Client: The target is the translocation/assembly module TamB domain-containing protein from Enterobacteriaceae: MNASGAIGVSQKVKIEAYGQSLDLNRAMARFNGPVSNPTLDVDANKSVQGSTVGVRVTGTASVPNIQIY

My starting nanobody, numbered sequentially along its chain, is: QVQLVESGGGLVQAGGSLRLSCAASGRTISTYAMGWFRQAPGKEREIVGAINSSGKITYYADSVRGRVTISRDYAQNTVYLQMNSLKPEDTAVYYCAASKIFIGGLVGYEGAYQYWGQGTQVTVSS

Folding the sequences together gives this model.
Amino acid sequence: MNASGAIGVSQKVKIEAYGQSLDLNRAMARFNGPVSNPTLDVDANKSVQGSTVGVRVTGTASVPNIQIY
Amino acid sequence: QVQLVESGGGLVQAGGSLRLSCAASGRTISTYAMGWFRQAPGKEREIVGAINSSGKITYYADSVRGRVTISRDYAQNTVYLQMNSLKPEDTAVYYCAASKIFIGGLVGYEGAYQYWGQGTQVTVSS
Repeated sequence: MNASGAIGVSQKVKIEAYGQSLDLNRAMARFNGPVSNPTLDVDANKSVQGSTVGVRVTGTASVPNIQIY
Repeated sequence: QVQLVESGGGLVQAGGSLRLSCAASGRTISTYAMGWFRQAPGKEREIVGAINSSGKITYYADSVRGRVTISRDYAQNTVYLQMNSLKPEDTAVYYCAASKIFIGGLVGYEGAYQYWGQGTQVTVSS
């Protein structure tokens, strides 16, 4: 099955880091063929005590690249 | 720094129940997301369920939905997996895992978890 689309808008996908609920800036899954392995583009962060804590997810669903910033 | 030790596994008759425990030491896991995974002989390790740091969000794999419950005891630094209505296909080594992050939709990705227990065997006889 082929599809295109994204993981929903900011209020739908819950992302946390270090116990902090992050604000979702972008959450997309891009399908350019079979739906089994979309390309991910997720960015979420939160300002905590003047610093930013965030998570960036790239890569594919089967081999995601998860970066905490 | 975080050590996870599973316990409570064993032999149980089909239709029975078991409660697995995952005791953490070295550091409190109160801000960690926790996952339970299992690996049957000859199969890949798979997610059973996950729970976020606050305990308010849980995920369960379709194969166990309605039969398992994950809970946390923050005072004991422990996570539980209650399994009911056990089937022979639930036979596996069960692993507890901890992650600094919780990402809905990726709770089954093993690479997101930084700490793993050594596993406890659950055997369900027919």

Consultant: All structures and binding outcomes here are computed predictions, not measurements.

Client: What does N52K do to the nanobody?

Consultant: Predicted affinity decreases sharply. Asn52 in CDR2 hydrogen-bonds to and rests against the target's Glu16, whereas the lysine variant has no reliable pose. Lysine offers an opposite charge but may be too long here.

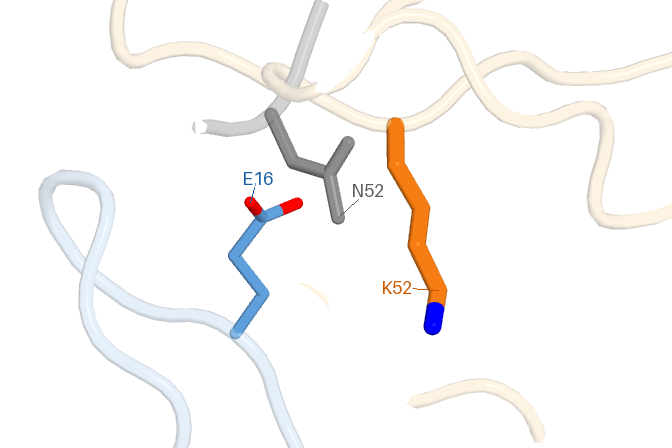
N52K near target Glu16, with old side chains gray, new ones orange and target residues blue. Only one of the repeated predictions is pictured each time, with dashes for its possible hydrogen bonds; the text follows the consensus of the predictions, so the two can differ.

Client: And N52Y?

Consultant: It is predicted to be strongly deleterious, again without a dependable pose. A bulky ring probably cannot reproduce asparagine's short hydrogen bond to the target's Glu16.

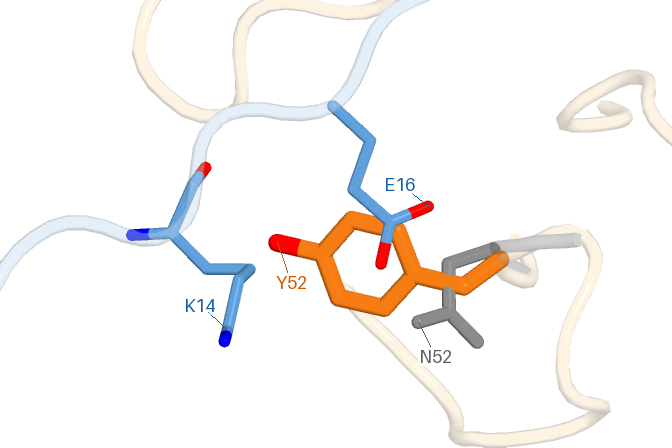
N52Y near target Lys14 and Glu16.

Client: How about K100P in CDR3?

Consultant: Predicted affinity increases, and this becomes the template. Like lysine, proline lies against the target's Tyr18 and keeps a backbone hydrogen bond with it. Its ring may help by stiffening the loop in a suitable shape.

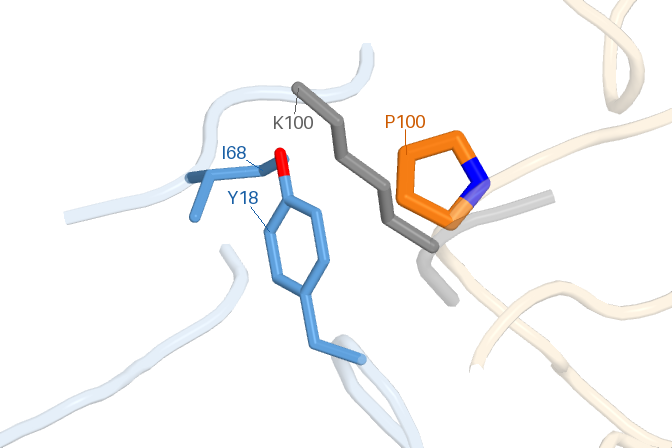
K100P with target Tyr18 and Ile68.

Client: What about V107E with Y109F, both in CDR3?

Consultant: The pair is predicted to be neutral, so the template stays. Neither residue at 107 touches the target consistently. In this template, Tyr109 hydrogen-bonds to the backbone of target Ser36 and touches Ala61 and Ser62. Phenylalanine loses that bond and sits against Ala61 and Pro64, suggesting the hydroxyl is dispensable.

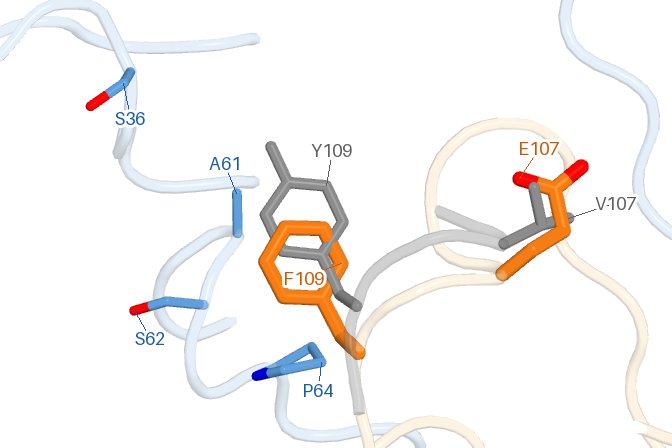
V107E and Y109F with target Ser36, Ala61, Ser62 and Pro64.

Client: What happens with Q114W?

Consultant: It is predicted to be beneficial and joins the template. Gln114 in CDR3 has no lasting contact, while tryptophan reaches the target's Ile68, plausibly covering a hydrophobic surface. The binder's Ile103 also gains target Ile66, and Tyr109 shifts from target Ala61 to Pro64 and Ile66.

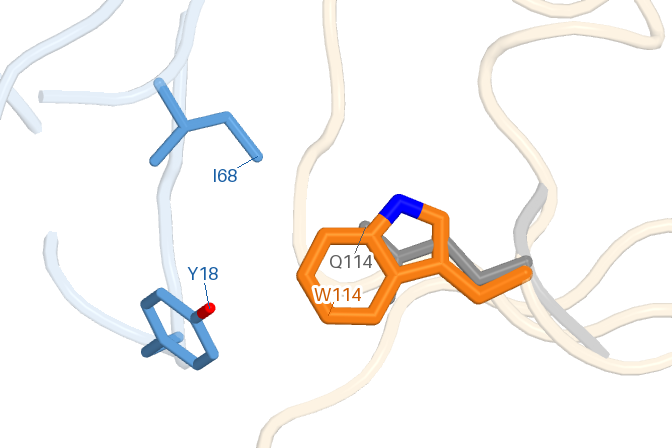
Q114W with target Tyr18 and Ile68.

Client: Suppose we combine P100F and I101V.

Consultant: Predicted affinity decreases steeply. Phe100 keeps the backbone bond to target Tyr18 and the contacts with Tyr18 and Ile68 that proline makes in this template. Val101, like isoleucine, touches target Ala17 and Ile68, though Tyr109 loses target Ile66. Losing proline's rigidity could matter, but the two changes are not separated.

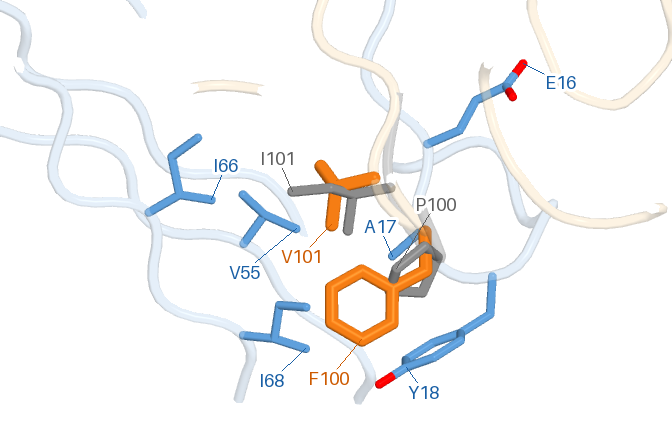
P100F and I101V with target Ala17, Tyr18 and Ile68.

Client: And A112Y in CDR3?

Consultant: That is predicted to be deleterious. Alanine only grazes target Ile66, while tyrosine reaches Val57. The binder's Tyr32 gains target Tyr18, but Ile103 loses Ile66, and Tyr109 trades Pro64 and Ile66 for Ser36 and Ala61. The extra bulk seems to displace useful hydrophobic packing.

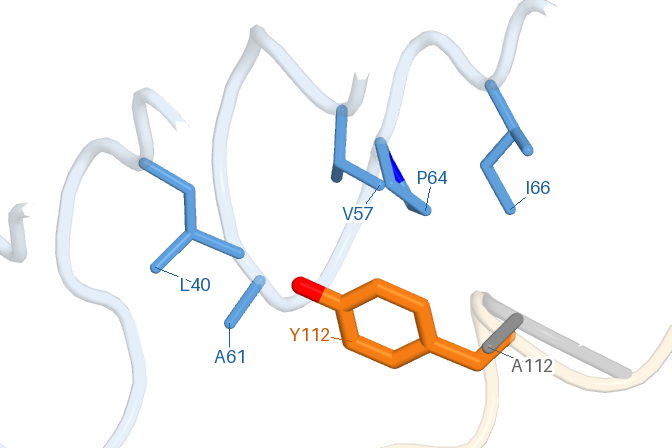
A112Y with target Val57, Pro64 and Ile66.

Client: How does I101F fare?

Consultant: Predicted affinity decreases greatly. Phenylalanine retains isoleucine's contacts with target Ala17 and Ile68 and adds Ile66. The contacts don't explain the loss, though the ring may fit poorly between these strands.

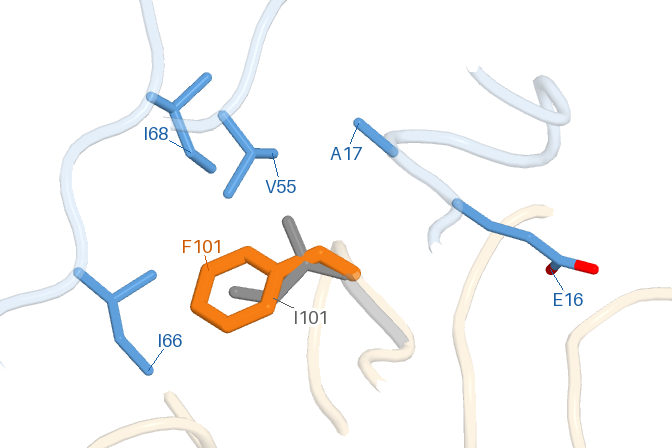
I101F with target Ala17, Ile66 and Ile68.

Client: What of T31H together with P100I?

Consultant: Together they are predicted to be strongly deleterious. In CDR1, His31 keeps threonine's backbone bond with target Gly19 but no longer leans on Tyr18. Ile100 preserves proline's contacts without its backbone constraint. Either change could be responsible.

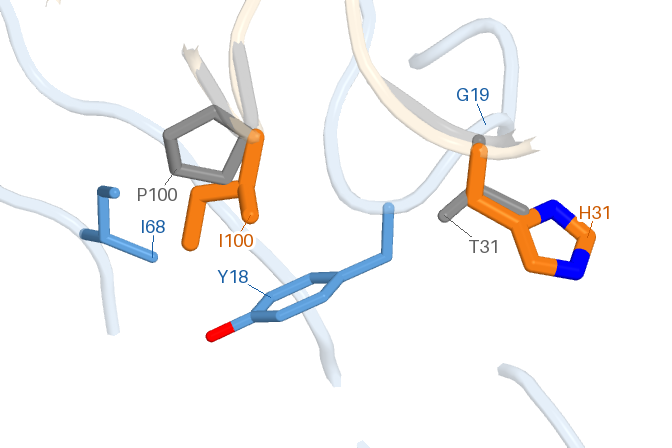
T31H and P100I with target Tyr18, Gly19 and Ile68.

Client: Next, F102G with Y109F?

Consultant: A large decrease in affinity is predicted, with no trustworthy pose. In the template's CDR3, Phe102 lies against target Glu16 and hydrogen-bonds to its backbone, while Tyr109 covers Pro64 and Ile66. Y109F appeared in a neutral round, so I suspect glycine, which removes the ring and loosens the backbone.

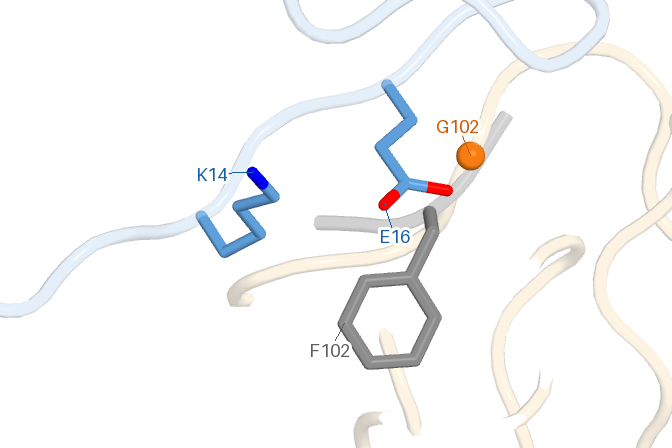
F102G near target Lys14 and Glu16.

Client: What does N52D give?

Consultant: Predicted affinity decreases. Aspartate still touches target Glu16, but a hydrogen bond gives way to two nearby negative charges, which probably repel. A new backbone hydrogen bond from the binder's Ser53 to Glu16 apparently fails to compensate.

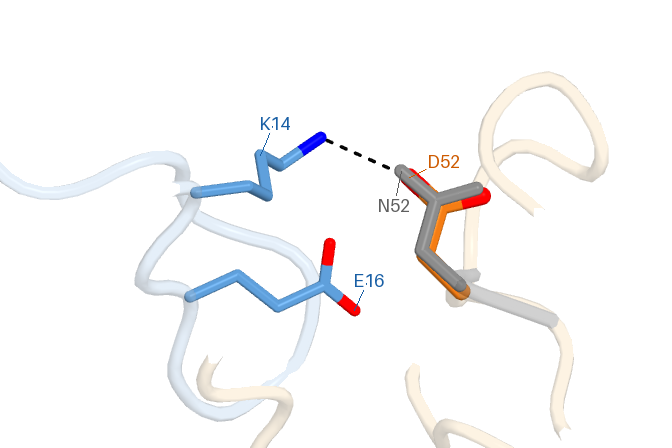
N52D with target Lys14 and Glu16.

Client: And P100R?

Consultant: This change is predicted to be highly deleterious. Arginine keeps the packing and backbone bond with target Tyr18 but loses Ile68. A flexible, charged side chain seems a poor substitute for proline beside that hydrophobic residue.

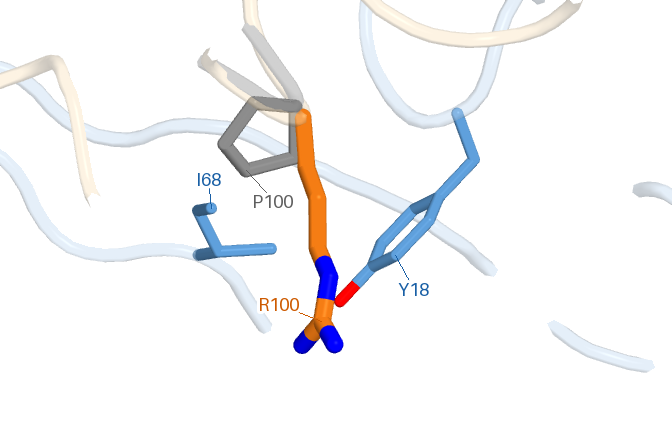
P100R with target Tyr18 and Ile68.

Client: How about Y32F in CDR1?

Consultant: Predicted affinity decreases. Tyrosine only brushes target Tyr18, and phenylalanine settles against it. However, the binder's Tyr109 moves from target Pro64 and Ile66 to Ala61, which may cost more than is gained.

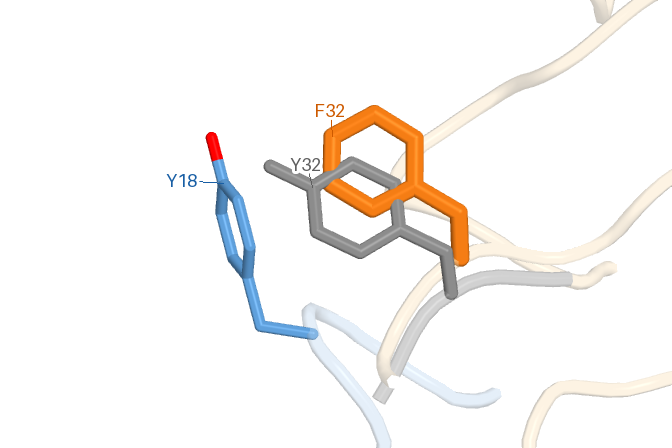
Y32F with target Tyr18.

Client: What if Y32G comes with Y109R?

Consultant: The combination is predicted to be severely deleterious, and its pose is uncertain. Glycine removes a ring that skims target Tyr18, and arginine puts a charge where tyrosine covers nonpolar Pro64 and Ile66. The blame cannot be divided.

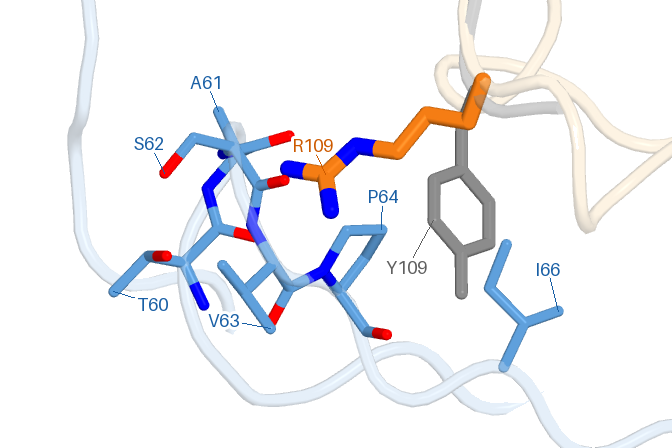
Y109R near target Pro64 and Ile66.

Client: And F102Y with W114L?

Consultant: Predicted affinity decreases. Tyr102 keeps phenylalanine's packing and backbone bond with target Glu16 and adds Lys14, while Leu114 loses tryptophan's hold on target Ile68. That loss is the likelier cause, given the earlier predicted benefit of Q114W alone.

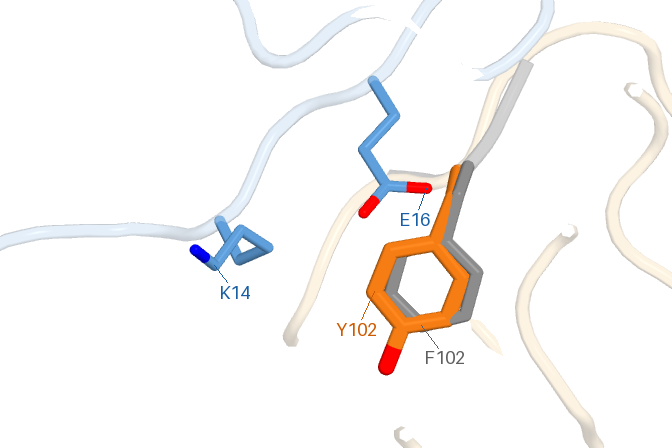
F102Y with target Lys14 and Glu16.

Client: What does F102M do?

Consultant: It is predicted to be strongly deleterious, leaving no credible pose. Methionine is hydrophobic but flexible, so the flat ring lying against target Glu16 seems to matter.

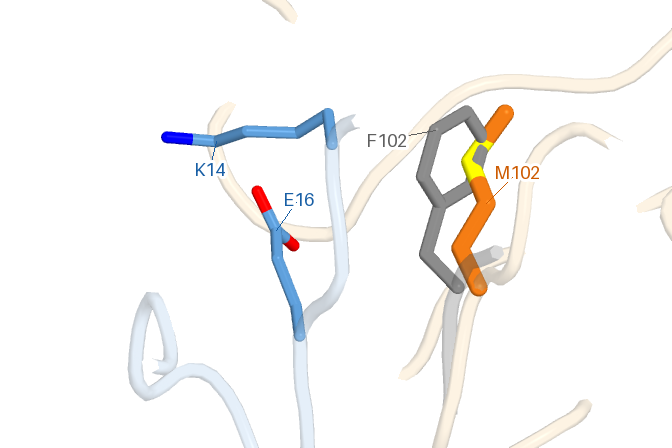
F102M near target Lys14 and Glu16.

Client: How do N52T and P100Y fare together?

Consultant: Predicted affinity decreases sharply, and the binder cannot be placed reliably. Threonine may not reach target Glu16 as asparagine does, and tyrosine gives up proline's compact shape against target Tyr18 and Ile68. Both could contribute.

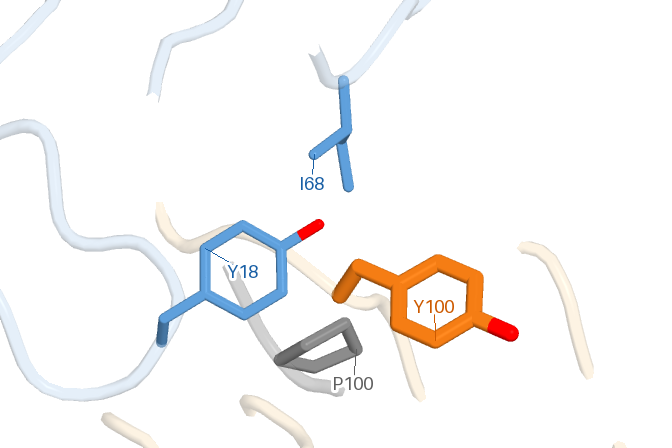
P100Y near target Tyr18 and Ile68.

Client: What about T31V with I101V?

Consultant: The pair is predicted to be beneficial and enters the template. Val31 keeps the contact with target Tyr18 and the backbone bond with Gly19, and Val101 still touches target Ala17 and Ile68. Replacing threonine's hydroxyl with a methyl may suit the aromatic neighbour, and a smaller residue at 101 may fit more easily. The contacts are unchanged, though, and neither change is isolated.

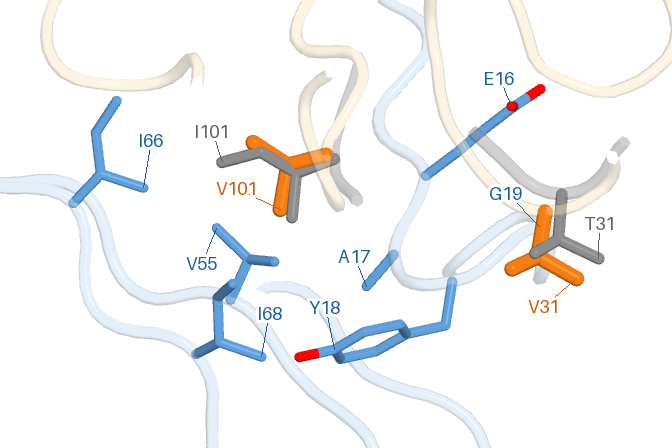
T31V and I101V with target Ala17, Tyr18, Gly19 and Ile68.

Client: And F102K?

Consultant: Predicted affinity decreases greatly, and no convincing pose emerges. Phenylalanine's packing on target Glu16 apparently counts for more than the opposite charge lysine could offer.

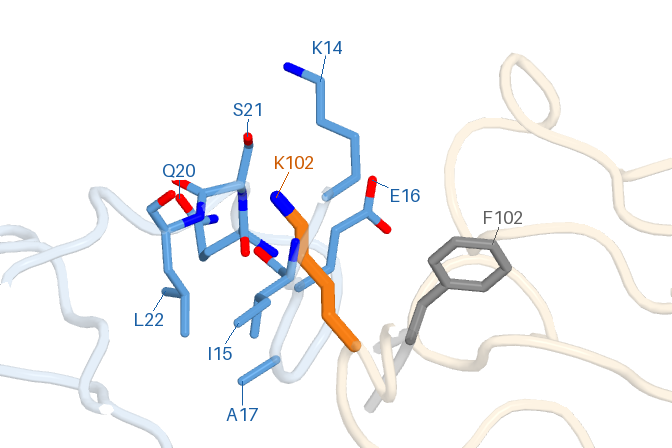
F102K near target Lys14, Ile15 and Glu16.

Client: Which design comes out best?

Consultant: The one carrying T31V, K100P, I101V and Q114W, with a confidently modelled interface and much higher predicted affinity than the start: QVQLVESGGGLVQAGGSLRLSCAASGRTISVYAMGWFRQAPGKEREIVGAINSSGKITYYADSVRGRVTISRDYAQNTVYLQMNSLKPEDTAVYYCAASPVFIGGLVGYEGAYWYWGQGTQVTVSS

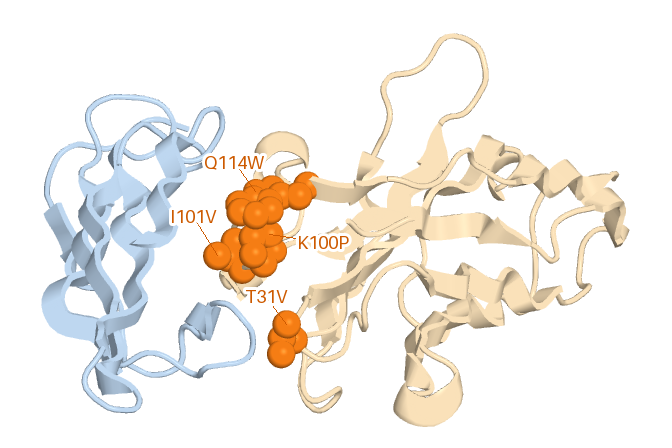
The final complex, with the target pale blue, the binder pale orange and changed side chains as orange spheres.

Client: So what does this target want from a binder?

Consultant: The predictions favor a CDR3 that runs along the target from Lys14 to Tyr18, with backbone hydrogen bonds from Gly104 to Lys14, Phe102 to Glu16 and Pro100 to Tyr18. They favor rigid proline at 100, a small branched hydrophobic residue at 101 and an aromatic ring at 102. Beside this stretch, the binder's Asn52 offers a short, neutral hydrogen-bonding partner to target Glu16, Ile57 touches Lys14, and compact Val31 meets Tyr18 and Gly19.

The rest is largely hydrophobic. The binder's Ile103 covers target Ile15 and Ile66, Leu106 covers Leu40, Ala61 and Pro64, the ring of Tyr109 covers Pro64 and Ile66, and the large Trp114 reaches Ile68.

The predictions argue against charge or bulk at binder position 52, replacing Pro100, large rings at 101 or 112, nonaromatic residues at 102, and changes such as Y32F that accompany a shift of Tyr109 off target Pro64 and Ile66. An added contact alone is no guarantee of higher predicted affinity.